The target is the DUF493 domain-containing protein from Helicobacter.

Target sequence: MQTLEGKPQIDYPTQWEYRLIGSQREALLALIEEVIEHPSVIKDGQQSSGGKFVSVIVQTLVQDEAERDRIFMRFKQSSVVNLVL

Starting antibody Fv, numbered sequentially along each chain: VH: QVQLVQSGGEVKKPGASVKVSCKASGYTLTNRGISWVRQAPGQGLEWMGWINLNSGRTNYEQKFQGRVTMTTDTSTGTAYMELRSLTSDDTAVYYCARFAKFVPYENDDTQESVWGQGTTVTVSS VL: DIQLTQSPDSLAVSLGERATINCKSSQSLLFFGSDKNYLAWYQQKPGQPPKLLIYWASTRASGVPDRFSGSGSGTDFTLTISSLQAEDVAVYYCQQYFTRSYTFGGGTKVDIK

Folding the sequences together gives this model.
């Protein structure tokens, strides 16, 4: 029986991307090192006009949906992150 | 220019605890993680766990769960590793270290490794 | 839980000859997202902490002589010392950093024959 709920089916493990926006780049990098437990790569994102905010993109292997969502929540709940996408 | 300086060697009796310190310099700007590794005489390197110097979050190797506690004092930039219920099998040199980055930058994948000088712990009855 | 198996446990090599050390991982250390192998090689001399030689399986760390080279991908890796010198007498370890539970190989002792 196929899934008819309209949700995409994701085969795990897979690569996932998070965009973290905050005011201190090194604080974002330290958080990524704390949270991420599988191979990853970090990329710089766009900066805000005037340099008040920085964006850091992390692409990481995630083992399952629970890990994917747990990483998101840990990023979202951190005081150094203004926004996680 | 990260430097790691460890406390001096210790002699302990079975059943005691030992607490080794590791003072980091240059971490105040990055506040990254530090690992503890031990090496018994004539043996290889054994990773014990990791601590984030800023947040104090830890990740312990399963073998040491329940016997090890890693802590940090952010005001001094010092990490601590305490190992409890010592036996003669715990006789080793204990290192603090910062390894190659687990999470590299796309455009800067340069790696460095910094090790403390080691702390010899001898457990004898 | 990634196991690293080094071979041989020890070897003796004449000055100026090639030394070859192998490291086999219980699972692939290649992250296809970055095309990198998460393997490092360390040198440890008596009474000293380990020193990083090679990272990303084949990239030589700063200040490491070019006689040291790393190769391999996936599960099979090699450290080569192309012309052994007296100061190269040490124990060599491979280390994986594919997971946070960093593991080391058992070590390979290199001596002068």
């Amino acid at each position: 029986m196929q899934t008819l709920e309209g949700k995409p089916q994701i085969d795990y493990p897979t690569q996932w991307e998070y965009r973290l926006i905050g005011s201190q780049r090194e604080a974002l990098l330290a958080l990524i090192e704390e949270v991420i437990e599988h191979p990853s790569v970090i990329k710089d994102g766009q900066q805000s006009s005037g340099g008040k905010f920085v964006s850091v993109i992390v692409q990481t292997l995630v083992q399952d949906e629970a890990e994917r969502d747990r990483i998101f929540m840990r990023f979202k709940q951190s005081s150094v992150v203004n926004l996680v996408l | 220019q990260v430097q790691l300086v460890q406390s001096g060697g210790e002699v302990k009796k079975p059943g005691a605890s030992v607490k080794v310190s590791c003072k980091a310099s240059g971490y105040t700007l990055t506040n990254r993680g530090i690992s503890w590794v031990r090496q018994a005489p004539g043996q290889g390197l054994e990773w014990m766990g990791w601590i984030n110097l800023n947040s104090g979050r830890t990740n312990y190797e399963q073998k040491f769960q329940g016997r090890v506690t890693m802590t940090t004092d952010t005001s001094t930039g010092t990490a601590y590793m305490e190992l409890r219920s010592l036996t003669s099998d715990d006789t080793a040199v204990y290192y603090c270290a910062r390894f190659a980055k687990f999470v590299p930058y796309e455009n800067d994948d340069t790696q460095e490794s910094v090790w403390g000088q080691g702390t010899t712990v001898t457990v004898s009855s | 839980d990634i196991q690293l198996t080094q071979s041989p446990d020890s070897l003796a090599v004449s000055l100026g000859e090639r030394a070859t050390i192998n490291c086999k991982s219980s699972q692939s250390l290649l992250f296809f997202g970055s095309d990198k192998n998460y393997l490092a090689w360390y040198q440890q001399k008596p009474g000293q902490p380990p020193k990083l030689l090679i990272y990303w399986a084949s990239t030589r760390a700063s200040g490491v002589p070019d006689r040291f080279s790393g190769s391999g991908s996936g599960t099979d890796f090699t450290l080569t010392i192309s012309s052994l010198q007296a100061e190269d007498v040490a124990v060599y370890y491979c280390q994986q950093y594919f997971t946070r539970s960093y593991t080391f190989g058992g070590g390979t002792k290199v001596d002068i024959k």

All structures and binding effects here are model predictions, so experiments might show something different.

## Trial 1: light-chain R100

Substituting R to G at position 100, in light-chain CDR-L3, ranks worse than the parent sequence. Arginine hydrogen-bonds to the backbone of target E33, E34 and I36, where a helix runs into a loop, whereas glycine only grazes target E37. The heavy chain also loses salt bridges to target E33 and E34, though it gains one to E37. The long arginine probably anchors this helix end.

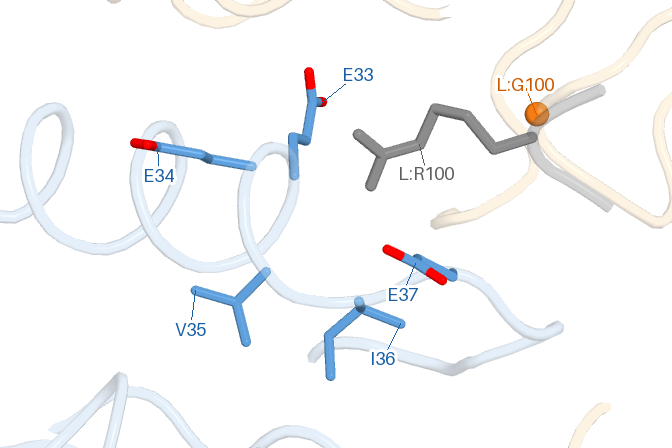
Light-chain R to G at position 100, with the old side chain gray, the new one orange and target E33 to E37 blue. These views use one predicted model apiece and draw its polar contacts as dashes; only those that persist from model to model count as bonds in the text.

## Trial 2: heavy-chain R32

In heavy-chain CDR-H1, R to S at position 32 is predicted to be beneficial and enters the parent sequence. Arginine forms salt bridges with target E26 and E33, while serine makes no lasting contact. Elsewhere, heavy-chain R57 moves its salt bridge from target E34 to E37 and bonds to the E34 backbone, and heavy-chain F102 gains a backbone hydrogen bond with target S40. The smaller residue may let the neighboring loops settle more favorably.

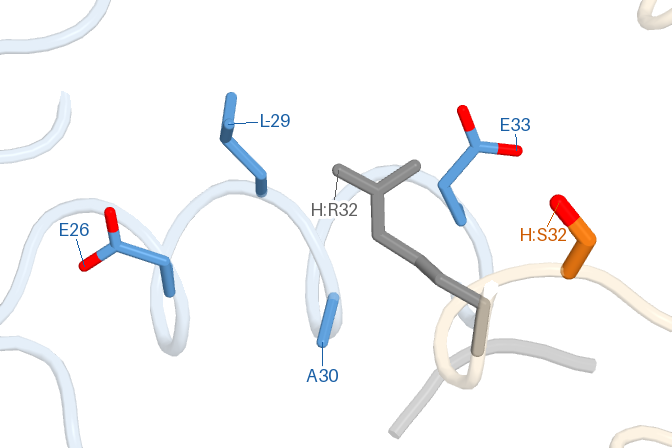
Heavy-chain R to S at position 32, beside target E26 and E33.

## Trial 3: light-chain F31

The CDR-L1 substitution F to L at light-chain position 31 ranks worse. Phenylalanine lies across target P39, S40, T60 and L61, but leucine reaches only P39, and the new backbone bond between heavy-chain F102 and target S40 disappears. A broad ring seems better suited to spanning this patch.

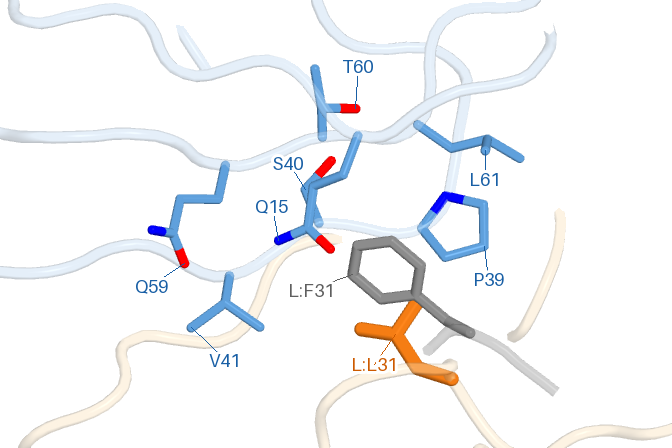
Light-chain F to L at position 31, near target P39, S40, T60 and L61.

## Trial 4: heavy-chain Y105

Changing Y to L at position 105, in heavy-chain CDR-H3, is predicted to be neutral, so tyrosine stays. Leucine gives up the hydrogen bonds to target R25 and D44 but packs against target L29 and I42. Hydrophobic contact between the target's helix and strand appears to be enough here.

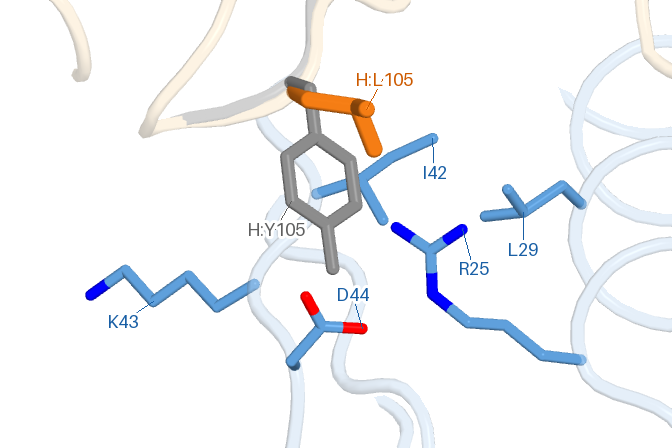
Heavy-chain Y to L at position 105, among target R25, L29, I42 and D44.

## Trial 5: light-chain R100

With R to F at light-chain position 100, the design ranks far worse. The ring cannot supply arginine's hydrogen bonds to the backbone of target E33, E34 and I36. It rests instead against target H38, L61 and Q63, and the antibody changes position. The new packing evidently does not replace the polar anchor.

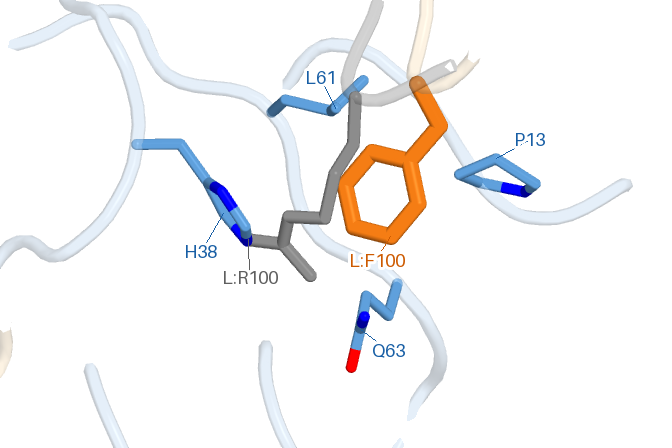
Light-chain R to F at position 100, with the old binder overlaid on the new pose near target H38, L61 and Q63.

## Trial 6: heavy-chain N31

N to E at position 31, in heavy-chain CDR-H1, ranks about level with the parent sequence and is not kept. Both residues merely brush target E33, although heavy-chain T30 now contacts target A30. This peripheral position seems to tolerate a negative charge.

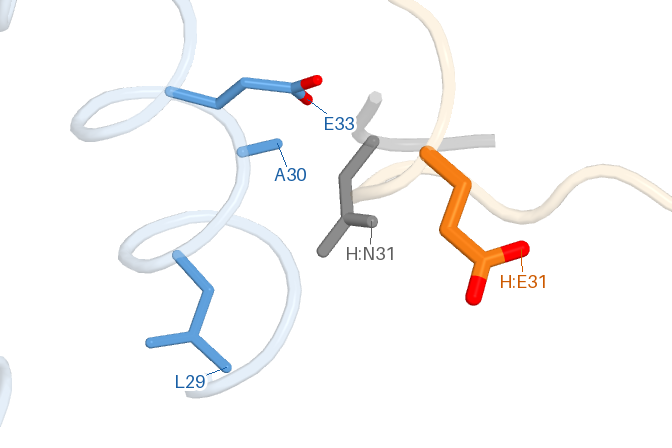
Heavy-chain N to E at position 31, near target A30 and E33.

## Trial 7: light-chain F31

A deleterious effect is predicted for F to M at light-chain position 31. Methionine keeps contact with target P39 and S40 and adds V41, but misses T60 and L61. Light-chain F98 also loses target L61, and heavy-chain V103 loses target I36. As with leucine, hydrophobicity alone does not seem to match the ring's coverage.

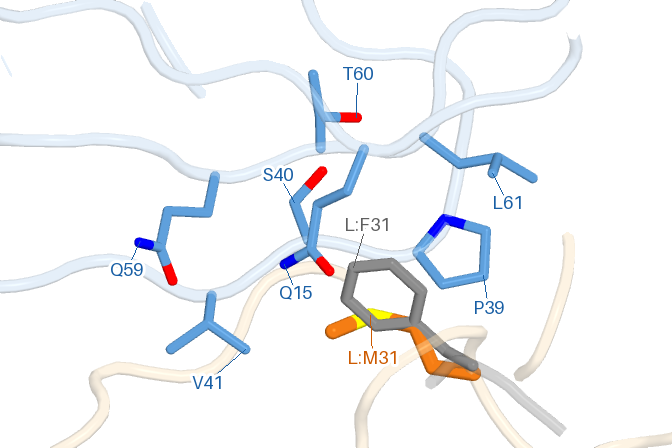
Light-chain F to M at position 31, near target P39, S40, V41, T60 and L61.

## Trial 8: light-chain F98

In light-chain CDR-L3, F to L at position 98 ranks far worse. Phenylalanine contacts both target P39 and L61, while leucine retains only P39. Light-chain Y38 also loses its hydrogen bond to the target S40 backbone. The ring may both fill this space and hold the surrounding light chain in place.

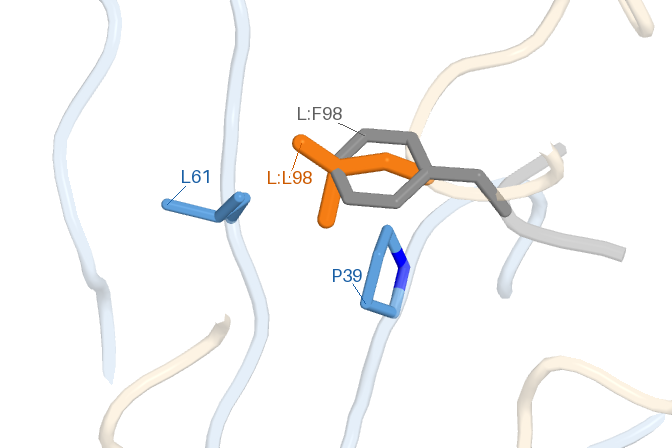
Light-chain F to L at position 98, against target P39 and L61.

## Trial 9: heavy-chain F102

Substituting F to I at position 102, in heavy-chain CDR-H3, ranks better and is carried forward. Isoleucine trades contact with target I36 for P39, keeps E37 and H38, and adds backbone hydrogen bonding to target S40. Its compact, beta-branched side chain may fit the target loop more closely and favor the extended shape needed to pair with the adjoining strand.

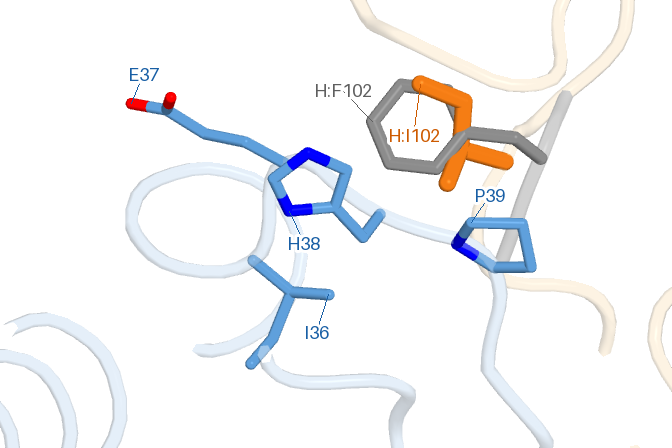
Heavy-chain F to I at position 102, along target I36 to P39.

## Trial 10: heavy-chain I102

I to P at heavy-chain position 102 is predicted to be deleterious. The backbone bonds to target S40 survive, but the packing on target E37, H38 and P39 does not. Light-chain R100 also loses bonds to the backbone of target E34 and E37. A new salt bridge from heavy-chain K101 to target E33 does not compensate, suggesting that side-chain fit matters alongside backbone pairing.

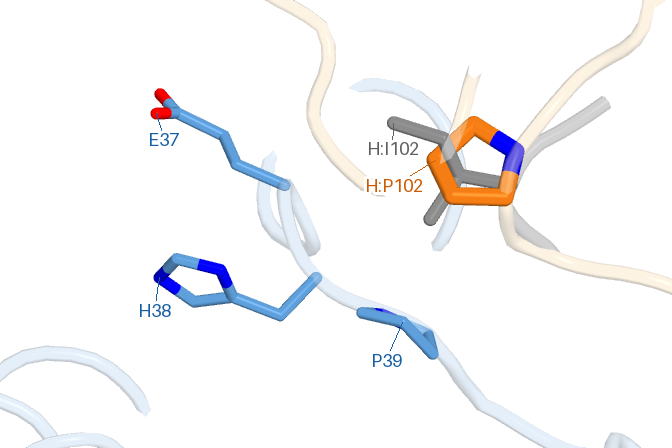
Heavy-chain I to P at position 102, beside target E37, H38 and P39.

## Trial 11: heavy-chain Y105

The design ranks far worse with Y to K at heavy-chain position 105. Tyrosine packs against target R25, L29, I42 and D44, whereas lysine scarcely reaches R25. The binding pose moves, and heavy-chain R57 loses its bonds to target E34 and E37. Since leucine is tolerated, the likely problem is a positive charge on a hydrophobic patch next to target R25.

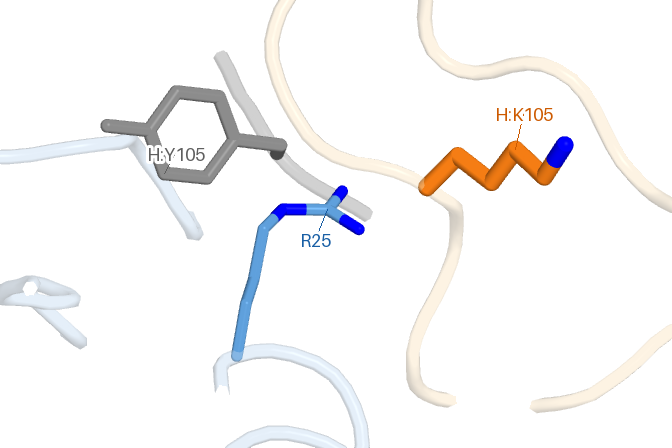
Heavy-chain Y to K at position 105, with the old binder overlaid on the new pose near target R25.

## Trial 12: heavy-chain R57

In heavy-chain CDR-H2, R to T at position 57 is predicted to be neutral, leaving the parent sequence unchanged. Arginine bonds to the target E34 backbone and pairs with E37, but sits near the like-charged target R74. Threonine hydrogen-bonds to and packs against E34, while light-chain R100 takes over the E37 salt bridge and loses its bond to target I36. These gains and losses plausibly cancel.

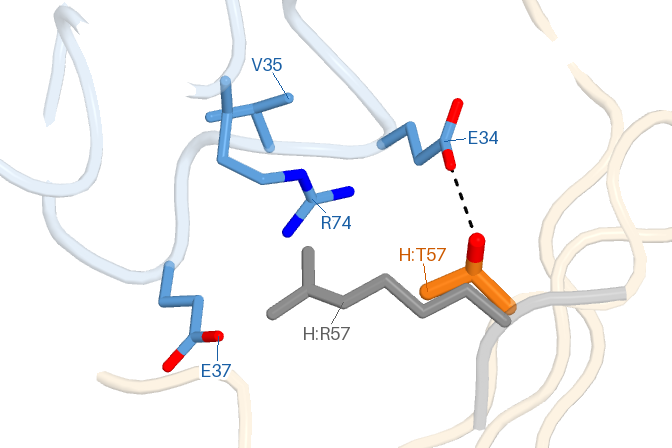
Heavy-chain R to T at position 57, near target E34, E37 and R74.

## Trial 13: light-chain R100

R to P at light-chain position 100 ranks worse. Proline makes only glancing contact with target E37 and H38, giving up arginine's bonds to the backbone of target E33, E34, I36 and E37. Heavy-chain I102 also loses backbone pairing with target S40. Like glycine and phenylalanine, proline has no side-chain hydrogen-bond donor, which may explain why all three fall short.

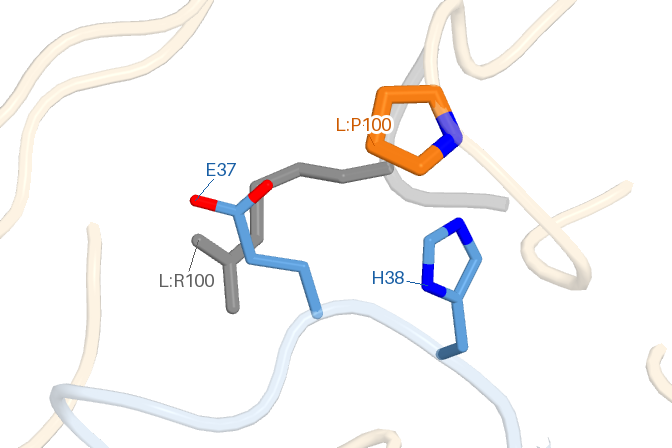
Light-chain R to P at position 100, with the old binder overlaid on the new pose near target E37 and H38.

## Trial 14: heavy-chain N31

At heavy-chain position 31, N to P is predicted to be deleterious. Proline replaces a faint contact with target E33 by packing on target A30, but heavy-chain R57 and light-chain R100 both lose their bonds to the target E34 backbone. Because glutamate is tolerated, proline's rigid backbone may be what disturbs the fit.

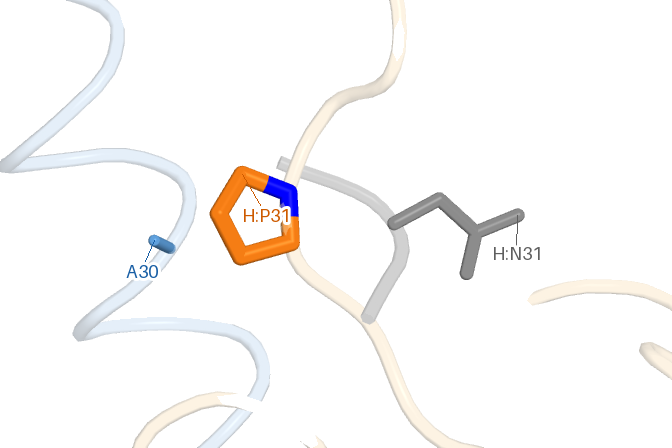
Heavy-chain N to P at position 31, with the old binder overlaid on the new pose near target A30.

## Trial 15: heavy-chain G33

Changing G to R at position 33, in heavy-chain CDR-H1, ranks worse. Glycine hardly meets target E33, while arginine bonds to its backbone, a contact that light-chain R100 then loses. Heavy-chain Y105 and E106 also stop packing on target L29 and V41, respectively. The added bulk may compete with existing contacts.

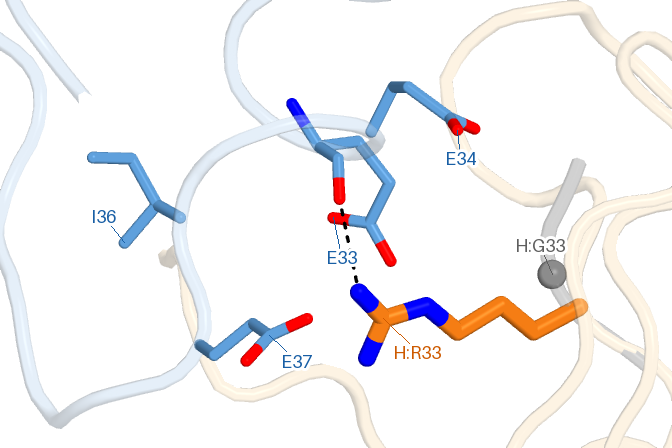
Heavy-chain G to R at position 33, near target E33, E34, I36 and E37.

## Trial 16: heavy-chain P104

P to I at position 104, in heavy-chain CDR-H3, is predicted to be beneficial and is retained. Isoleucine keeps the backbone bond with target I42, adds one with S40 and packs on V41. Light-chain R100 gains a salt bridge to target E33, while heavy-chain I102 gives up some bonding to target S40. Unlike proline, isoleucine has a backbone NH, which probably improves strand pairing.

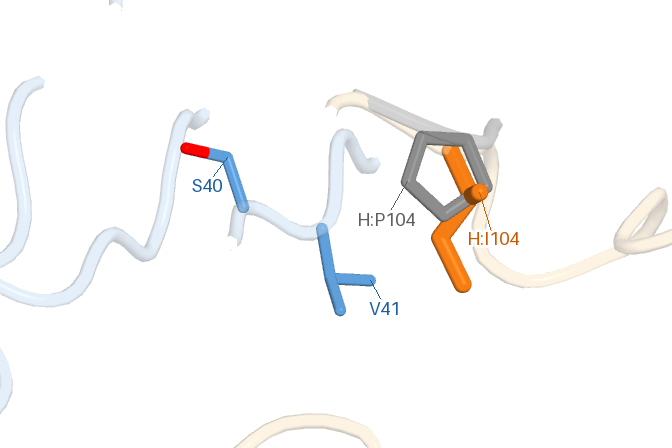
Heavy-chain P to I at position 104, beside target S40 and V41.

## Final design

The best design carries three heavy-chain substitutions: R to S at position 32, F to I at position 102 and P to I at position 104. It ranks far better than the starting antibody, and its interface is predicted with confidence.

Final sequence: VH: QVQLVQSGGEVKKPGASVKVSCKASGYTLTNSGISWVRQAPGQGLEWMGWINLNSGRTNYEQKFQGRVTMTTDTSTGTAYMELRSLTSDDTAVYYCARFAKIVIYENDDTQESVWGQGTTVTVSS VL: DIQLTQSPDSLAVSLGERATINCKSSQSLLFFGSDKNYLAWYQQKPGQPPKLLIYWASTRASGVPDRFSGSGSGTDFTLTISSLQAEDVAVYYCQQYFTRSYTFGGGTKVDIK

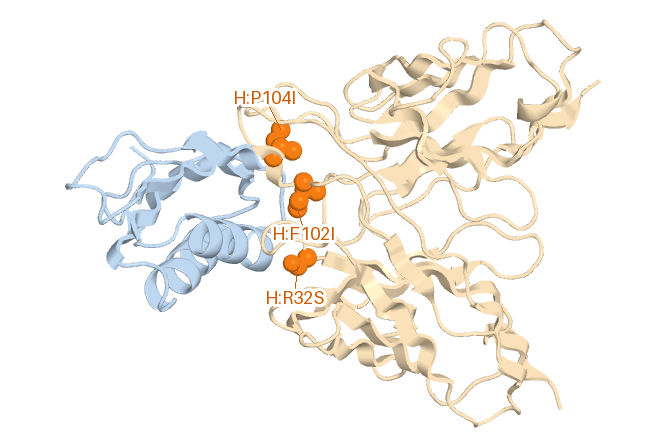
The final complex, with the target pale blue, the binder pale orange and the substituted side chains as orange spheres.

## What the target wants

The predictions favor a CDR-H3 whose backbone pairs with the target strand at S40 and I42. Isoleucine suits heavy-chain positions 102 and 104 better than proline does, with heavy-chain V103 packing between them and E106 extending the pairing. Heavy-chain position 105 favors a hydrophobic group against target L29 and I42: tyrosine or leucine, but not lysine.

On the light chain, the predictions favor phenylalanine at positions 31 and 98 to cover target P39 and L61, where the aliphatic replacements tried reach less far. Arginine is preferred at position 100, bonding to the target backbone around E33 and I36.

Although the target helix is acidic, more positive charge is not necessarily predicted to help. The heavy chain ranks better with serine at position 32 and glycine at 33 than with arginine at either, and threonine does about as well as arginine at 57. Heavy-chain position 31 accepts asparagine or glutamate, but proline is best avoided.